Side chains at the interface between a minibinder and a PLAT/LH2 domain protein

A proline in a target loop, beside a run of strand residues, was the landmark of this site. The target was a PLAT/LH2 domain-containing protein from Paenibacillus hunanensis, possibly a single domain of it, and its partner was a 78-residue minibinder. All structures and binding effects here were computed, and only experiments could confirm them.

Target sequence: MKTFKASILSIAATSLLFANVSFAAEEIPNVDSNTYTAPSAVLSEPLPSDSGLSAQAANYAYNFTIKTQARENAGTDSKISITFYGSNGTYLTQSFPGTFEQGDIDTMRLMLPNMGKITKITLRSDGSGYKPGWRPEYVTIDGPSGTSKFTNFTRSIGAGGADAYTTTN

Starting binder: NRELLDLGDSEEGLALLRRARRLGERIRRRMLRSIRENLPRPIAEVRIELDLYKDGTFTVTVRYDFPDGSFVQKTVTQ

Here is the predicted structure of the unmutated complex.
């Protein structure tokens, strides 16, 4: 049987907009628990400086996959970021480009220093947009030290404004 | 397991391809906007993959690759 895959290749933009490339430029409200009332203000104690992560070679692929539940009102128009914590004690917050519509899978690969296995994440929403509430189904993070999967999302994130949801595996 | 469609044979297959292409272009534009708003950086490549199946469904995958080997990707099945 013949199989078919159609690929349409669009060439990347020719101009580089690259003045500052940094993984540690954004401050995001820090939250400690799996249950959260989203504050509209930054927490009183900001995240500490990177624990030396930016000084290490970024040679390892970390693949982040987020599934949004296939249910009504699960998708979000808000801006999403993720804070992830490595077993070596390092952490990073990164904006997650995606559309996060109900039933969708959004994937991001980052090239990072070896953080070990990811043991904790915080999903953050800025609560913006027409439809701010978000119901993820799972997050997986594949890295050089194995796969981490987070499946215990117990509430909508960001429906009441800026919000964060922390979970471990 | 869904079987892939052989496009050489039918108007139905070509219609499915056109629908999948239209969705792919819409996703491409929306992802580009999201990248520019959330993670502005040079783009090395964009790819759109269409997998068309005999049952009339399809999967669209849009992926933006960056020069450092990172990427963002969205997968939609209809």
């Amino acid at each position: 049987m013949k199989t078919f895959k159609a690929s349409i290749l669009s060439i990347a933009a020719t101009s580089l907009l690259f003045a500052n490339v940094s993984f540690a430029a954004e401050e995001i409200p820090n939250v400690d628990s799996n249950t959260y009332t989203a504050p509209s203000a930054v927490l009183s104690e900001p995240l500490p400086s990177d624990s030396g992560l930016s000084a290490q070679a970024a040679n390892y692929a970390y693949n982040f996959t987020i599934k949004t539940q296939a249910r009504e009102n699960a998708g979000t128009d808000s801006k999403i970021s993720i804070t992830f914590y490595g077993s070596n004690g390092t952490y990073l917050t990164q904006s997650f480009p995606g559309t996060f519509e109900q039933g969708d899978i959004d994937t991001m690969r980052l090239m990072l220093p070896n953080m070990g296995k990811i043991t904790k994440i915080t999903l953050r929403s800025d609560g913006s947009g027409y439809k701010p509430g978000w119901r993820p189904e799972y997050v997986t993070i594949d890295g050089p030290s194995g796969t981490s999967k987070f499946t215990n999302f117990t509430r909508s994130i960001g429906a009441g404004g800026a919000d964060a949801y922390t979970t471990t595996n | 397991n869904r079987e892939l469609l052989d496009l050489g044979d039918s108007e139905e297959g070509l219609a499915l391809l056109r629908r999948a292409r239209r969705l792919g272009e819409r996703i491409r534009r929306r992802m580009l906007r999201s990248i520019r708003e959330n993670l502005p950086r040079p783009i090395a490549e964009v790819r759109i993959e269409l997998d068309l199946y005999k049952d009339g469904t399809f999967t669209v995958t849009v992926r933006y690759d960056f020069p450092d080997g990172s990427f963002v990707q969205k997968t939609v099945t209809q």

That proline, target Pro97, lay against binder Leu39 and Val72. The binder's third strand made backbone hydrogen bonds with target Ile105, Thr107 and Arg109, while its helix ran past target Gly98, Thr99 and Glu101. Each variant was built from and compared with the best design so far, called the reference.

The first variant was S34L+A44L. Binder Ser34, in the helix, hydrogen-bonded to the backbone of target Gly98, while Ala44, in the first strand, had no lasting target contact. Under these changes, predicted affinity hardly moved, and neither was kept. Leu34 lay against target Pro97 and Thr99, but the binder shifted off target Met1 and Ala6. New packing may have offset those losses and the missing hydrogen bond.

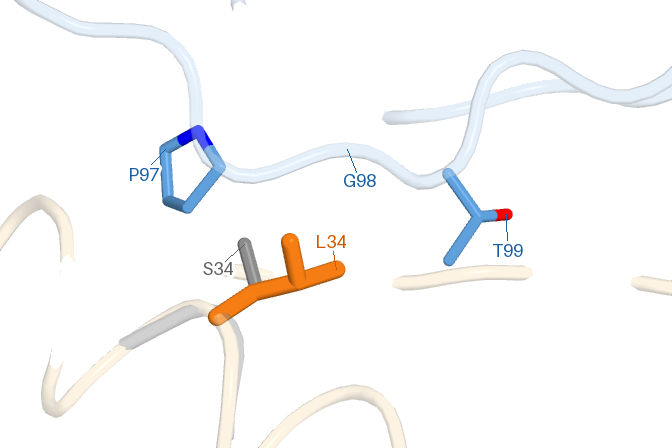
S34L by target Pro97, Gly98 and Thr99, overlaid in the new pose, with the old side chain gray, the new one orange and target residues blue. These views use one predicted model apiece and draw its polar contacts as dashes; the text follows the consensus of the predictions, so the two can differ.

L7Y+K74Q changed a binder loop leucine touching target Phe4, and a third-strand lysine that hydrogen-bonded to target Thr99 and formed salt bridges with Asp104 and Asp106. Modelling suggested far lower affinity, and the pair was dropped. No reliable binding arrangement emerged. Removing the positive charge beside the aspartates was a plausible cause, though the tyrosine could have contributed.

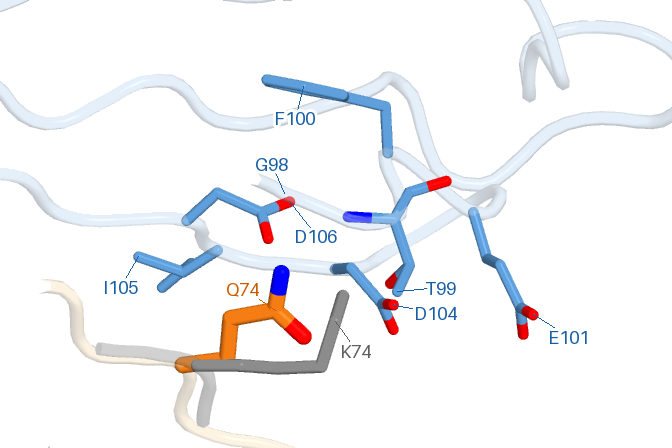
K74Q laid onto the earlier pose, near target Thr99, Asp104 and Asp106.

A44E+R47E altered the binder's first strand, where Ala44 had no regular partner and Arg47 grazed target Ile8. This form was predicted to grip more tightly and became the reference. Neither glutamate held a target contact, and the binder's N-terminal loop let go of target Met1, Thr3 and Phe4. The contacts did not explain the gain.

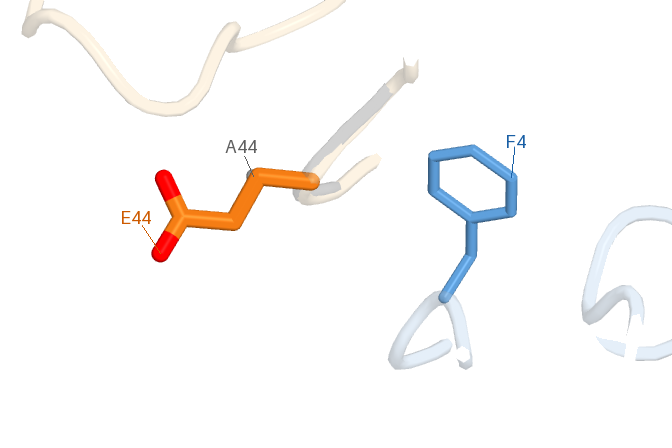
A44E overlaid in the new pose, with target Phe4.

I48H replaced a first-strand isoleucine that brushed target Leu9. The variant probably bound about equally, by prediction, and was not kept. The pose shifted and His48 found no stable partner, suggesting that this position gave little to the interface.

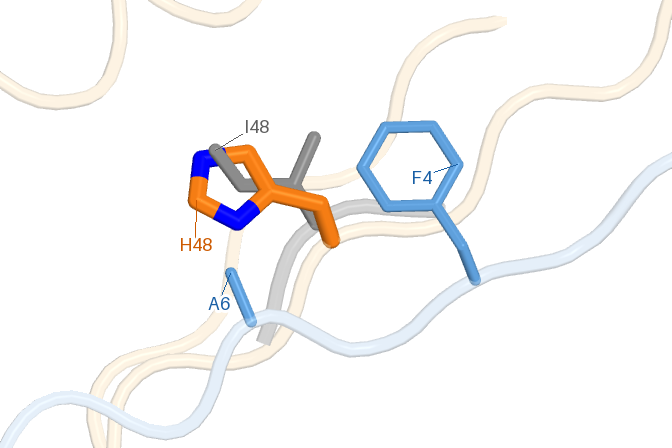
I48H overlaid in the new pose, with target Phe4 and Ala6.

P40Y changed a binder loop proline in faint contact with target Leu43. Against the target, this form was computed to perform worse than the reference and was set aside. The binder moved, and Tyr40 made no persistent contact. Proline restricts the backbone, so it may have helped shape this loop.

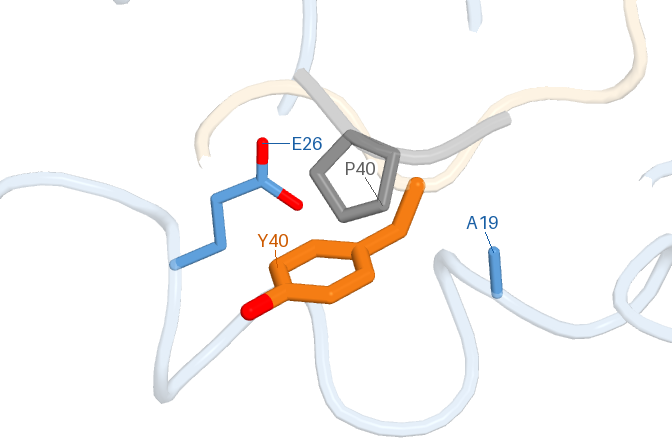
P40Y overlaid in the new pose, with target Ala19 and Glu26.

V46G removed a first-strand side chain that only skimmed target Lys5 and Ser7. Under this change, predicted affinity fell steeply, so valine stayed. The binder could not be placed with confidence. Valine favors strands whereas glycine loosens them, so the damage may have been to the binder's own fold.

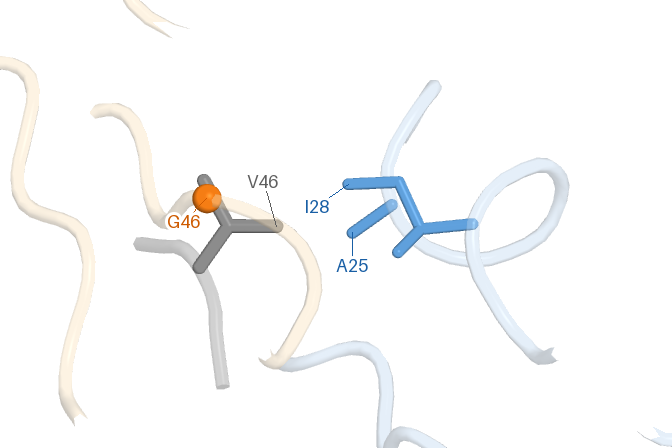
V46G laid onto the earlier pose, with target Ala25 and Ile28.

R30E reversed the charge of a helix arginine that rested on target Thr99 and formed a salt bridge with Glu101. Modelling left affinity about where it was, and arginine stayed. Glu30 lost the bridge and merely grazed Thr99. In the shifted pose, however, binder Leu4 and Leu7 met target Phe4, and binder Glu49 paired with target Lys5, perhaps in compensation.

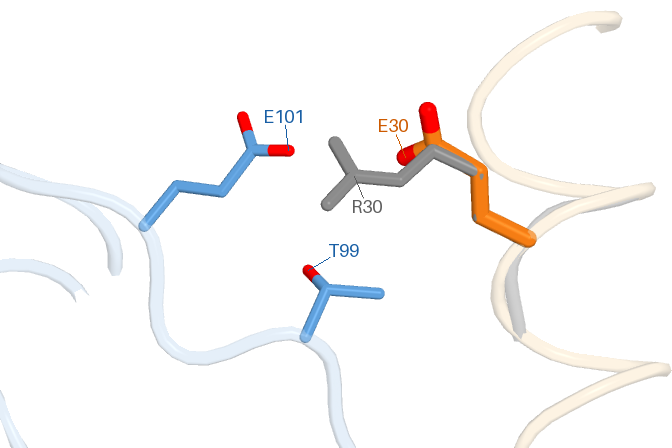
R30E overlaid in the new pose, with target Thr99 and Glu101.

E45Q+F71L involved the binder's first and third strands. Glu45 brushed target Lys5, while Phe71 lay across target Thr107 and Arg109, bonding to the latter's backbone. This form was expected to grip less tightly and was dropped. In a different pose, Gln45 grazed target Ser10, and Leu71 kept the Arg109 contacts but lost Thr107. Leucine may have covered the strand less well than a ring, although its effect was not isolated.

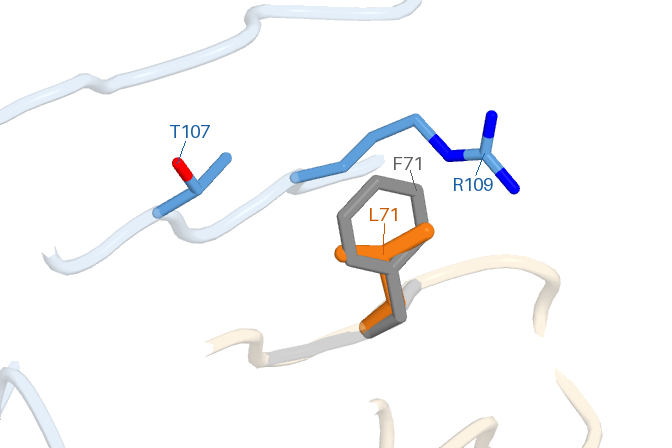
F71L overlaid in the new pose, with target Thr107 and Arg109.

R41Y+L50E changed a loop arginine that skimmed target Leu47 and a first-strand leucine lightly touching target Leu9, Ser10, Ile11 and Ala19. The prediction was that the variant probably bound far worse, and it was discarded. It had no dependable pose. A carboxylate may have suited those mostly nonpolar neighbors poorly, but either change could have been responsible.

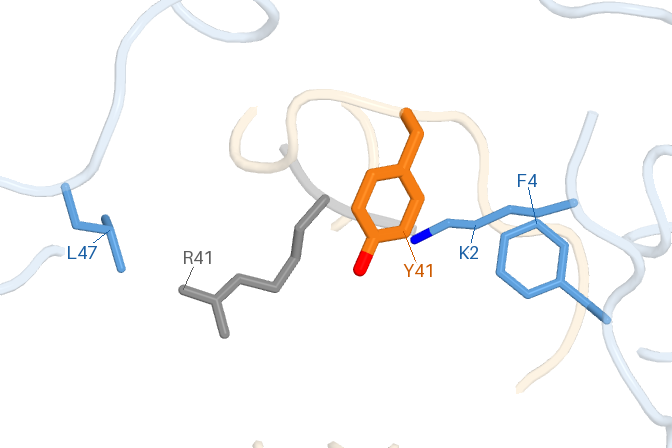
R41Y laid onto the earlier pose, with target Lys2, Phe4 and Leu47.

G69W+F71D fell in the binder's third strand, where Gly69 grazed target Arg109 and Met111, and Phe71 covered target Thr107 and Arg109. This form was modelled as performing far worse than the reference and was not kept. Its placement was too uncertain to assign contacts. Losing the ring at 71 again accompanied a decline, though a bulky tryptophan in place of glycine might also have strained the backbone.

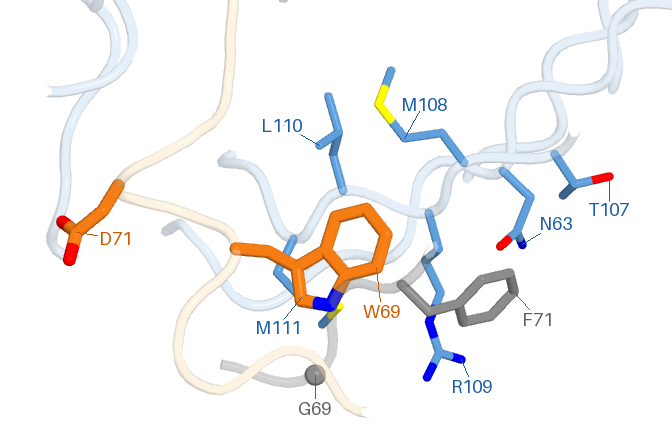
G69W+F71D laid onto the earlier pose, near target Thr107, Arg109 and Met111.

N38L replaced a helix asparagine resting against target Lys79. Under this single change, predicted affinity rose, and the variant became the reference. The pose adjusted, with Leu38 keeping Lys79 and also reaching target Pro97. A nonpolar side chain probably suited both the proline ring and the hydrocarbon stem of the lysine.

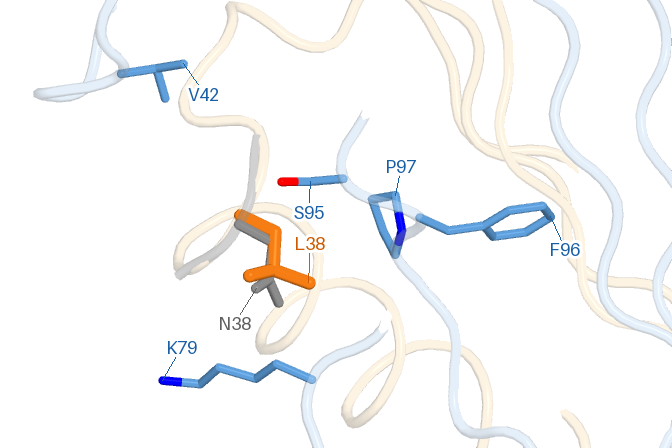
N38L near target Lys79, Phe96 and Pro97.

L4F+I35M changed a loop leucine without a steady partner and a helix isoleucine lying against target Pro97. The calculation put affinity far lower than before, and both changes were dropped. In the shifted complex, Phe4 of the binder met target Thr3, and Met35 still touched Pro97. These contacts did not account for so large a loss.

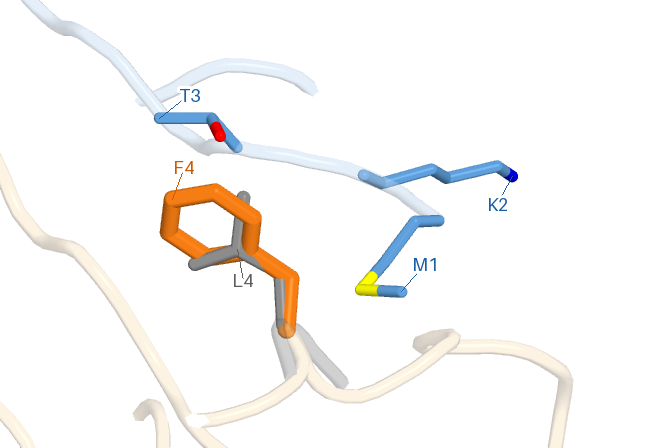
L4F overlaid in the new pose, with target Met1, Lys2 and Thr3.

E25D+D51I altered a helix glutamate that brushed target Asn34 and a first-strand aspartate that brushed target Ala12. This form was predicted to grip much less tightly, so the reference stood. Asp25 had no lasting contact, while binder Ile51, Leu7 and Leu50 settled against target Lys5, Phe4 and Ala6, respectively. Binder Ser34 lost its hydrogen bond to target Gly98. The shift may have unsettled the helix, but neither change was tested alone.

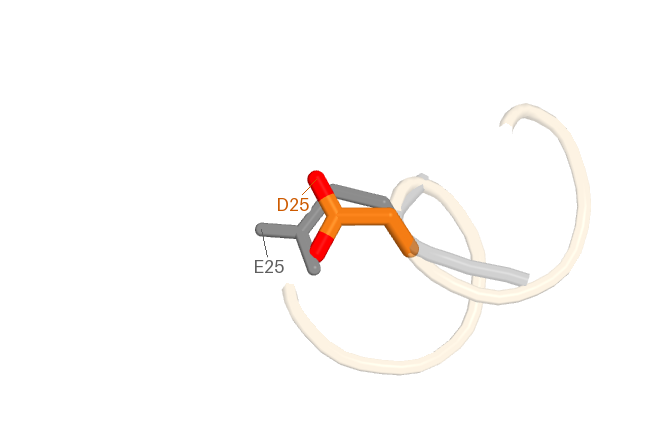
E25D overlaid in the new pose, with no target residue near enough to draw.

L39M+E45D changed the loop leucine on target Pro97 and a first-strand glutamate that by then had no regular partner. By prediction, the variant probably bound better, and it became the reference. With the pose adjusted, Met39 kept Pro97 and added target Gln94 and Met108, while Asp45 remained unengaged. Methionine's longer, flexible chain offered a likely explanation, though the aspartate's share was unknown.

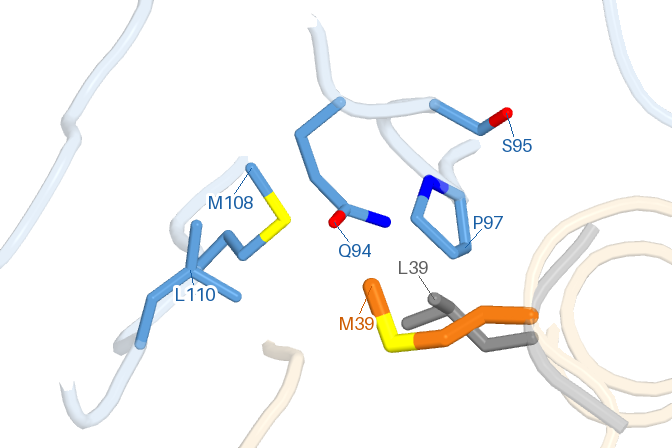
L39M overlaid in the new pose, near target Gln94, Pro97 and Met108.

R2P replaced an arginine in the binder's N-terminal loop that had no stable target contact. This form was computed to perform on a par with the reference and was not adopted. Pro2 was likewise unengaged, although binder Leu4 moved against target Lys2 and Thr3. Contacts between these chain ends seemed to matter little.

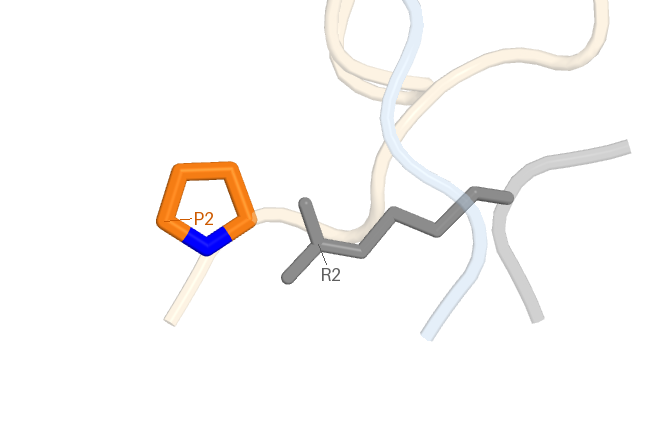
R2P overlaid in the new pose, with no target residue near enough to draw.

The best design overall carried N38L+L39M+A44E+E45D+R47E. It was predicted to bind far better than the starting binder, with a confidently modelled interface.

Final binder: NRELLDLGDSEEGLALLRRARRLGERIRRRMLRSIRELMPRPIEDVEIELDLYKDGTFTVTVRYDFPDGSFVQKTVTQ

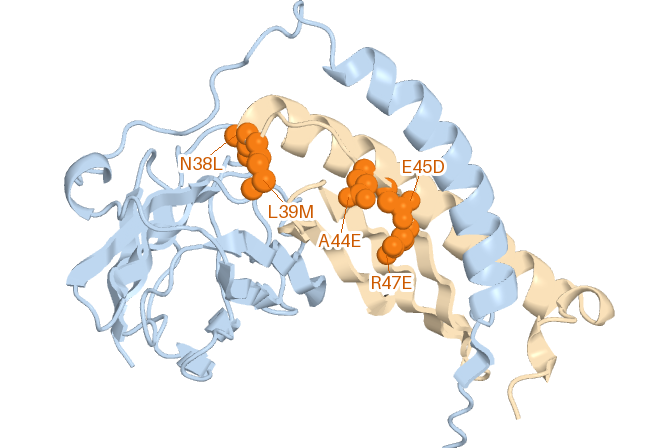
The whole final complex, with the target pale blue, the binder pale orange and side chains that differ from the start as orange spheres.

Taken together, the predictions favored a binder that paired its third strand with target Ile105, Thr107 and Arg109. Along that binder strand they favored an aromatic ring at 71 and a lysine at 74, facing target Asp104 and Asp106, although both lessons came from paired changes. Around target Pro97 they favored nonpolar binder side chains: leucine at 38, the only gain traced to a single change, probably methionine at 39, and the retained Val72. Binder Ser34 supplied a hydrogen bond to target Gly98, though it and Arg30 could be replaced at little predicted cost.

The predictions also favored acidic residues at binder positions 44 and 47, taken together, for no evident contact reason. They disfavored glycine at 46, tyrosine at 40, and the pairs that put a negative charge at 50 or 71, as well as L4F+I35M and E25D+D51I. Extra contacts with the target's N-terminal stretch never accompanied a predicted gain, and a residue that scarcely met the target was not necessarily free to change.